Binder recognition of a carboxymuconolactone decarboxylase-like protein

The surface covered by the binder consisted of a helical patch, bearing leucines, alanines and a tryptophan, together with a short strand and neighboring loops. It belonged to a carboxymuconolactone decarboxylase-like domain-containing protein from Hyphomonadaceae, and the binder was an 80-residue minibinder. All structures and binding outcomes here came from computational prediction, and none was measured in the laboratory.

Target sequence: MNDQFLDDVFLPDLGIAAGLAVWGFRACARGGAGCCTVVSGFSRAFGERNGPRVLGDVLNFARFIGHSGRRKVALAMPGCARLSSDELSIIACLAAGQAGDRALMDAHLTWLMASSPPADLSDTVLAITSAFQLAGLEIEMPELVVSASRPARSSIVAVESGHA

Starting binder: QKIEVNLNPPSAGTISLLIAGAAKRKGLSIEEAAEPIREYLKSLKGKIDIDLEPMYLVFKVLGYSEEEIKKLLEVIKEFQ

This is the structural model for those sequences.
Amino acid sequence: MNDQFLDDVFLPDLGIAAGLAVWGFRACARGGAGCCTVVSGFSRAFGERNGPRVLGDVLNFARFIGHSGRRKVALAMPGCARLSSDELSIIACLAAGQAGDRALMDAHLTWLMASSPPADLSDTVLAITSAFQLAGLEIEMPELVVSASRPARSSIVAVESGHA
Amino acid sequence: QKIEVNLNPPSAGTISLLIAGAAKRKGLSIEEAAEPIREYLKSLKGKIDIDLEPMYLVFKVLGYSEEEIKKLLEVIKEFQ
């Protein structure tokens, strides 16, 4: 199991929507989908009717990865400000799906699964991103900035939607 | 005991995919996509541990041709 944290990337710096998605995924992967804090968080974000639906989709997403994947993914504890590289791929997957970049979404799912993602997994991710979009929760695509003077360290910044 | 502050970059697979994805969004040539990936992988200490079969699938799903995938996988192989 890969427990490594990203050194120069912190979950709060990737925005509230990414934070909510990763928090939900971590909780669902650990069997905490019924936790009142998680249920309340999703109900506040999506409303009382839609919150449980979106949380259920996140649970299915985590279940697809955990049951059908060909490798283990590394997850931090739900409240941790650090994140793993696999969690970065989860964020990128959701950001791509929300932006309509189906190829990039499915590429990250393929990496997370270490195999071709089933169509139901892709549909589950699209349902999550649609719900986030309707709630006004934008998941910004991480973009890597590699410094030539410190190439072993990278900065990842959120890419804004171009409101100049 | 198991959690250390890691000063090195994250998994080579995820970062290579992020670089390739950004290159596709920008419409870059395969050579322009491959060079940042090579520079990132070079910056890592020691050999990387990336399974090439999943990476082949990743690049194929991302939309690269077989010839382009060969070039990208050759870059990754340089560091294994």
């Amino acid at each position: 199991m890969n427990d490594q944290f990203l050194d120069d990337v912190f979950l709060p710096d990737l925005g509230i929507a990414a934070g909510l998605a990763v928090w939900g995924f971590r909780a669902c992967a650990r069997g905490g989908a019924g936790c009142c804090t998680v249920v309340s968080g999703f109900s506040r974000a999506f409303g009382e009717r839609n919150g449980p639906r979106v949380l259920g989709d996140v649970l299915n997403f985590a279940r697809f990865i955990g049951h059908s994947g060909r490798r283990k993914v590394a997850l931090a504890m739900p409240g941790c400000a650090r994140l793993s590289s696999d969690e970065l791929s989860i964020i990128a997957c959701l950001a791509a799906g929300q932006a309509g970049d189906r190829a990039l979404m499915d590429a990250h799912l393929t990496w997370l699964m270490a195999s071709s993602p089933p169509a139901d997994l892709s549909d589950t991710v699209l349902a999550i991103t649609s719900a986030f979009q309707l709630a006004g929760l934008e998941i910004e695509m991480p973009e890597l900035v590699v410094s030539a003077s410190r190439p072993a360290r990278s900065s990842i910044v959120a890419v804004e939607s171009g409101h100049a | 005991q198991k959690i250390e502050v890691n000063l090195n970059p994250p998994s080579a697979g995820t970062i290579s995919l992020l670089i390739a994805g950004a290159a596709k969004r920008k419409g870059l040539s395969i050579e322009e996509a491959a060079e940042p990936i090579r520079e990132y992988l070079k910056s890592l200490k020691g050999k990387i541990d990336i399974d090439l079969e999943p990476m082949y699938l990743v690049f194929k799903v991302l939309g690269y041709s077989e010839e382009e995938i060969k070039k990208l996988l050759e870059v990754i192989k340089e560091f294994q």

Each step made substitutions in the parent, meaning the best design so far, and was compared with it.

1. N to D at position 6, with L to I at position 62, weakened predicted binding. Binder residue 6 lost a faint contact with target Q4, while I62 kept target A107 but no longer reached L104. The binder shifted, and its L57 left target S115. Either substitution could have been responsible, and neither was kept.

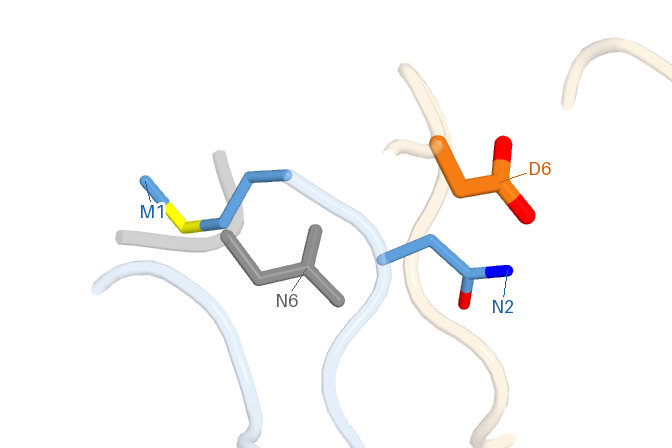
N to D at binder position 6 near target M1 and N2, with the old side chain gray, the new one orange and target residues blue. Only one of the repeated predictions is pictured each time, with dashes for its possible hydrogen bonds; the text follows the consensus of the predictions, so the two can differ.

2. With N to S at position 6 and L to V at position 62, predicted binding was much weaker. In a shifted pose, S6 grazed target D3, and V62 only brushed target A103, L104 and A107. Leucine's reach may have mattered, although position 6 had again changed alongside it. The parent stayed.

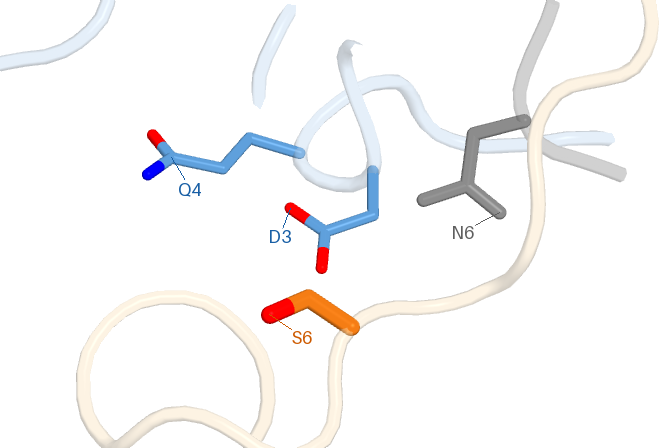
N to S at binder position 6, with target D3 and Q4.

3. N to I at position 8 and S to T at position 43 left predicted binding about the same. Neither residue at position 8 held a steady target contact. T43 rested against target A152, which serine had only grazed, but the shifted design offered no advantage and was dropped.

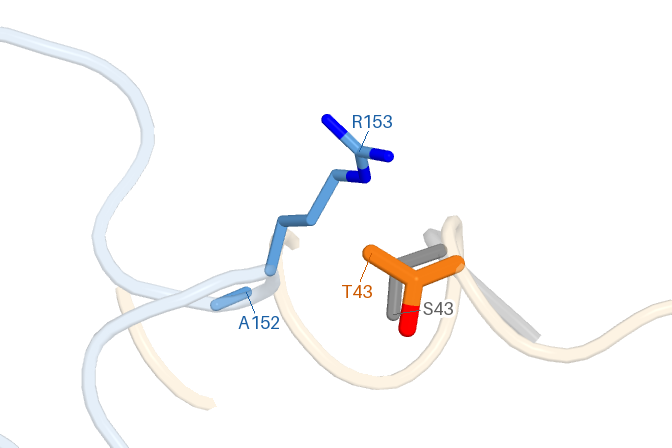
S to T at binder position 43, with target A152 and R153.

4. Q to G at position 1 made little difference to predicted binding. The glutamine had no lasting partner, and after a shift in pose the glycine barely reached target D13. Glutamine was retained.

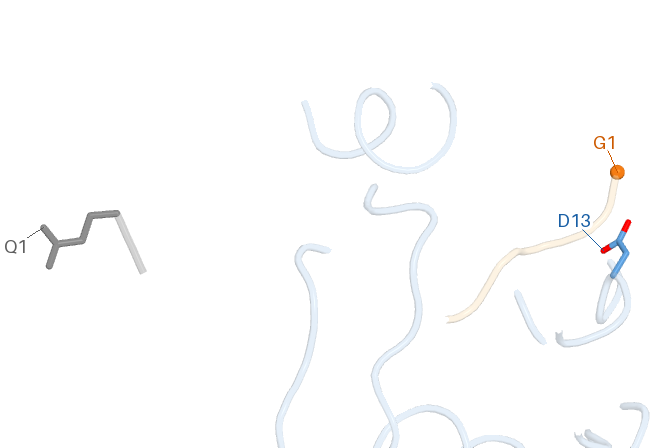
Q to G at binder position 1, with target D13.

5. S to F at position 11 made predicted binding stronger. Serine, in the binder's first helix, had only skimmed target S85 and W111. Phenylalanine nestled against target Q4, F5, L6, S84, S85 and L88, probably filling a partly hydrophobic space that serine was too small to occupy. As the pose shifted, binder Q1 gained backbone hydrogen bonds with target E140 and E143, while binder K26 lost its salt bridge to E143. This design became the parent.

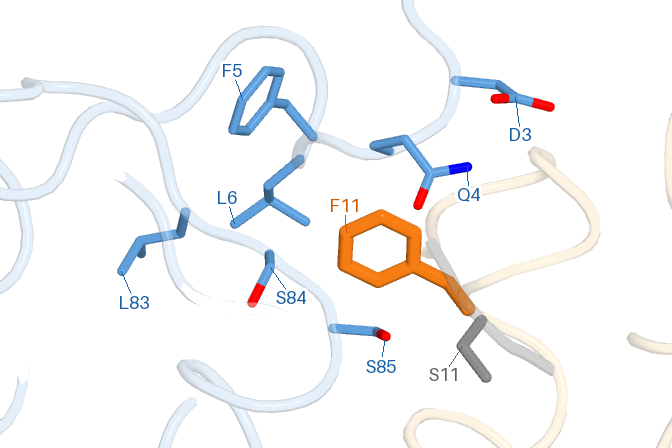
S to F at binder position 11, with target residues including Q4, F5, L6, S84 and S85.

6. Predicted binding was essentially unchanged by I to V at position 48. Neither side chain in this binder loop steadily touched the target, and the substitution was not adopted.

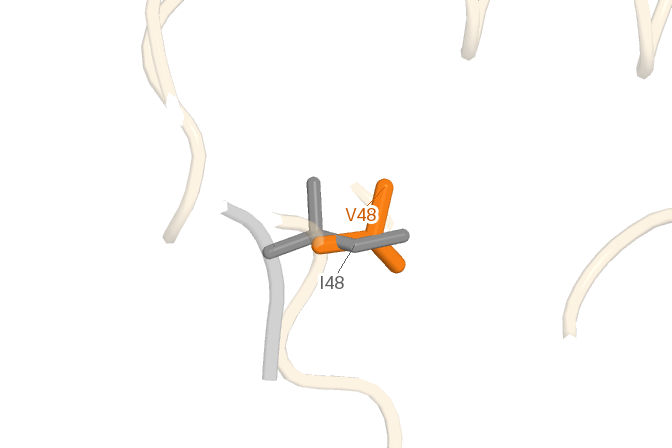
I to V at binder position 48, with no target residue near enough to be drawn.

7. E to P at position 4, together with P to V at position 54, strengthened predicted binding. The glutamate in the binder's strand had lain close to the like-charged target D8, whereas proline packed against target V9. V54, in the third helix, kept the contacts with target W111 and A114. Relief of charge repulsion was a plausible cause, but the two effects were not separated. Both substitutions were carried forward.

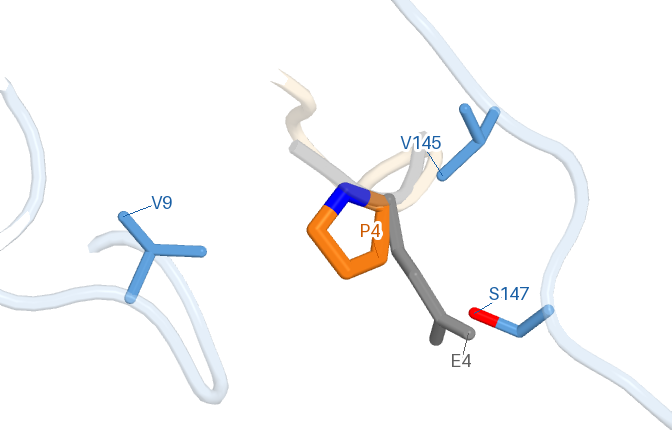
E to P at binder position 4, with target V9, V145 and S147.

8. After P to L at position 4 and L to T at position 57, predicted binding was far weaker. Binder residue 4 traded the nonpolar target V9 for the charged D8, and residue 57 moved from target S115 to T110. The shifted binder also lost contacts with the target's N-terminal D3, Q4 and L6. Salt bridges from binder R25 and K26 to target E143 evidently did not compensate, and the parent stood.

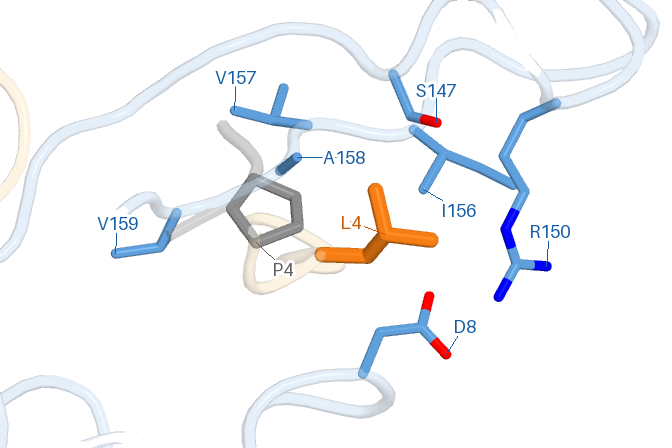
P to L at binder position 4, with target residues including D8, S147 and R150.

9. L to K at position 57, paired with V to A at position 61, gave much weaker predicted binding. Leucine had lain against target S115, but lysine made only glancing contact with it and T110. A61 kept target A107 and lost D106. The pose moved, separating the binder from target D3, L6 and V9. The pair was discarded.

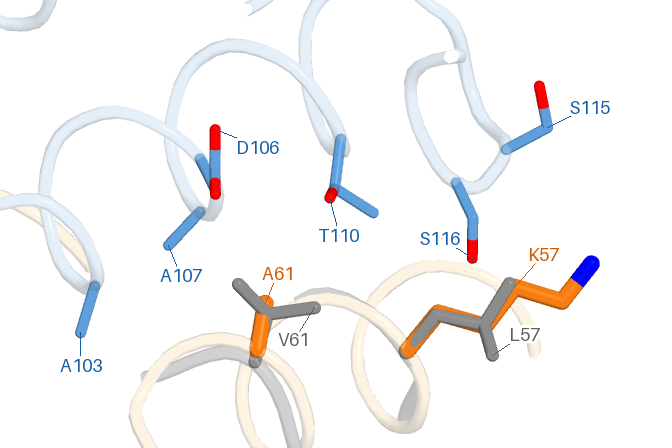
L to K at binder position 57 and V to A at position 61, with target residues including D106, A107, T110 and S115.

10. Predicted binding was weaker with Q to M at position 1 and L to K at position 57. Methionine kept the glutamine's contacts and added packing on target E140 and P142 and a backbone hydrogen bond with M141. Lysine, however, gave up target S115 and sat near the positive target R70, suggesting repulsion. Binder P10 also lost its hydrogen bond to target S85. Neither substitution was kept.

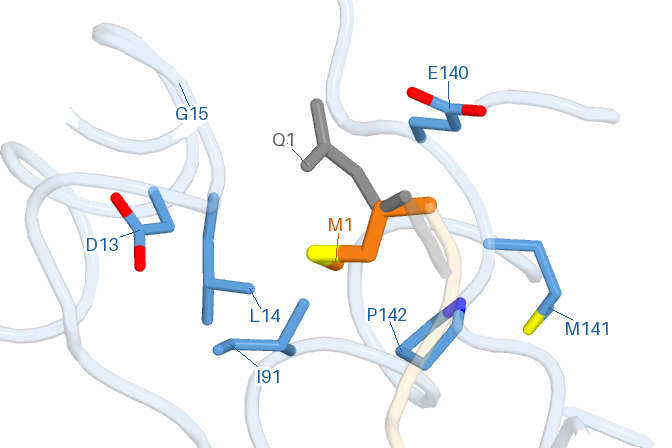
Q to M at binder position 1, with target residues including L14, E140, M141 and P142.

11. V to A at position 61, alone, left predicted binding about level. Alanine again kept target A107 and lost D106. This tolerance pointed to K57, alone or in combination, as the likelier source of the loss in step 9. The parent retained valine.

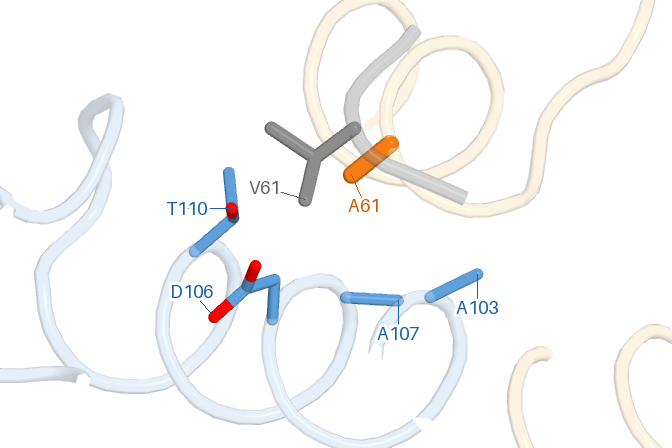
V to A at binder position 61, with target A103, D106, A107 and T110.

12. I to W at position 50 weakened predicted binding sharply. Isoleucine in this binder loop had leaned on target W111, while the tryptophan found no steady partner, perhaps because its ring was too bulky to fit. The binder shifted and lost contacts with target D3, Q4 and L6, though it gained salt bridges to D101 and E143. The design was set aside.

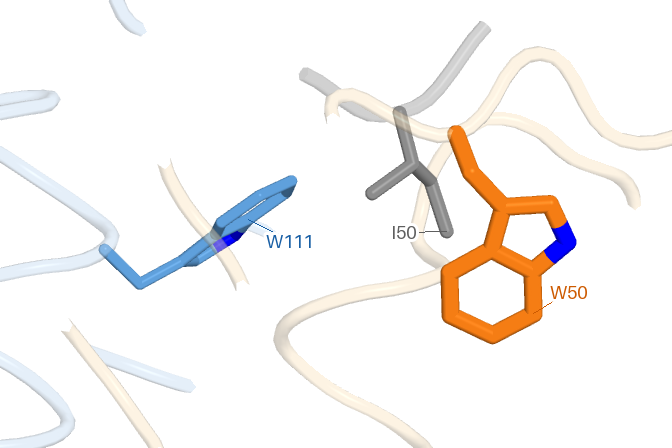
I to W at binder position 50, with target W111.

13. V to A at position 58 had no clear effect on predicted binding. Alanine kept target T110 but lost W111, which also lost its hydrogen bond with binder T14. Binder L17 now met W111, and binder R25 formed a salt bridge with target D101, possibly offsetting the losses. The parent remained.

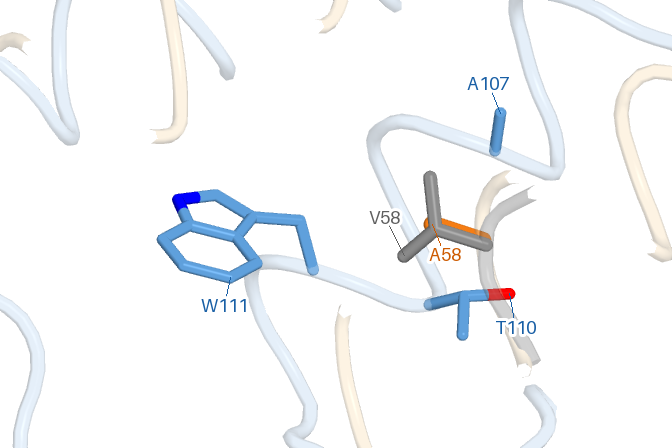
V to A at binder position 58, with target A107, T110 and W111.

14. I to E at position 15 and I to G at position 19 produced far weaker predicted binding. Both isoleucines, a helical turn apart, had packed against target L144. Glutamate scarcely touched target L6 and L144, glycine made no steady contact, and the binder took a different pose. Loss of nonpolar cover for L144 was the likely cause, though each substitution's share was unknown. Both were dropped.

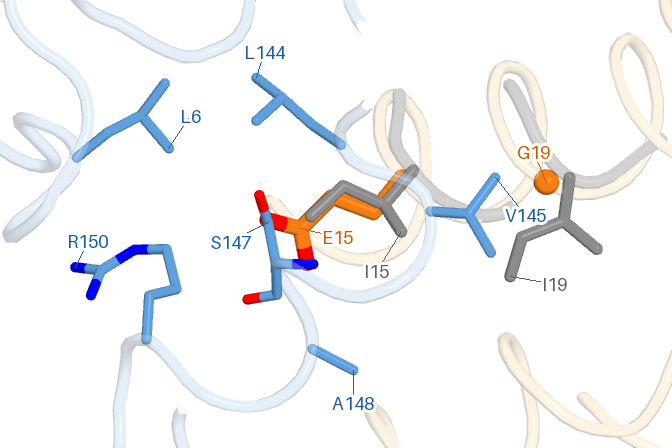
I to E at binder position 15 and I to G at position 19, with target residues including L6, L144 and V145.

15. Predicted binding held steady with I to V at position 3. Valine, also branched and well suited to a strand, preserved the packing on target L6 and P142 and the backbone hydrogen bonds with E143 and V145. It was not adopted.

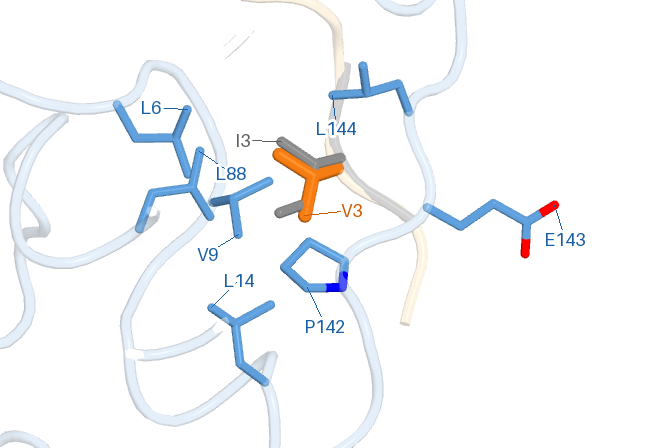
I to V at binder position 3, with target residues including L6, P142 and E143.

16. P to R at position 10, with I to A at position 69, left predicted binding much as before. Proline had packed on target D3 and hydrogen-bonded through the backbone with S85, whereas arginine only brushed D3, Q4 and S85. A new hydrogen bond from binder N8 to the target D3 backbone may have compensated. Position 69 had no steady target contact in either form, and the parent was kept.

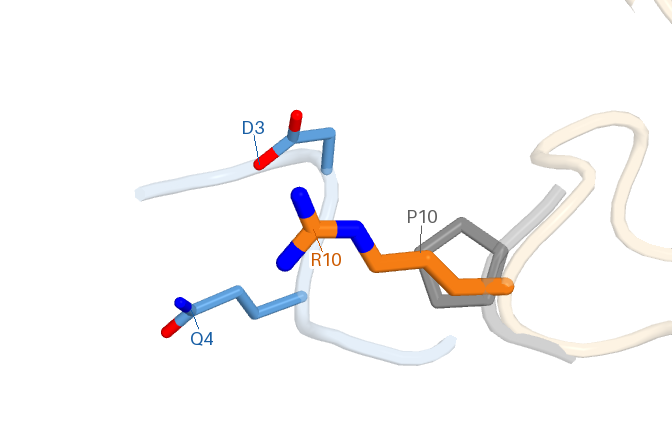
P to R at binder position 10, with target D3 and Q4.

The best design was that of step 7, carrying P4, F11 and V54. It had stronger predicted binding than the starting binder and a confidently modelled interface.

Final binder: QKIPVNLNPPFAGTISLLIAGAAKRKGLSIEEAAEPIREYLKSLKGKIDIDLEVMYLVFKVLGYSEEEIKKLLEVIKEFQ

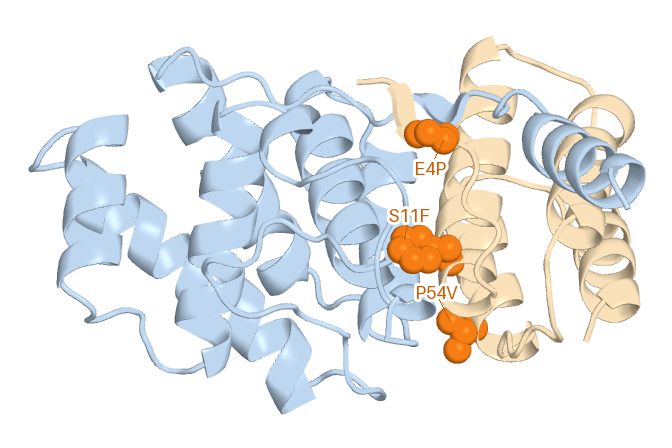
The final complex, with the target pale blue, the binder pale orange and the side chains that differ from the start shown as orange spheres.

The predictions favored a mainly hydrophobic interface edged by backbone pairing. The clearest gain came from an aromatic ring at binder position 11, between the target's N-terminal segment and S85 and L88. Nearby, binder T14 hydrogen-bonded to target S85, S89 and W111. Aliphatic residues at binder positions 15, 18 and 19 covered target L144, while those at 50, 54, 55 and 58 surrounded W111. The binder's N-terminal strand paired with target E143 and V145, with isoleucine or valine at position 3 and, in the best design, proline instead of an acid at position 4.

The predictions also favored keeping leucine at binder positions 57 and 62, although these were never changed alone, and they tolerated alanine at either 58 or 61. They argued against tryptophan at 50, lysine at 57, and stripping the nonpolar side chains from 15 and 19 together. Added salt bridges did not rescue predicted binding in designs that slipped away from the target's N-terminal segment.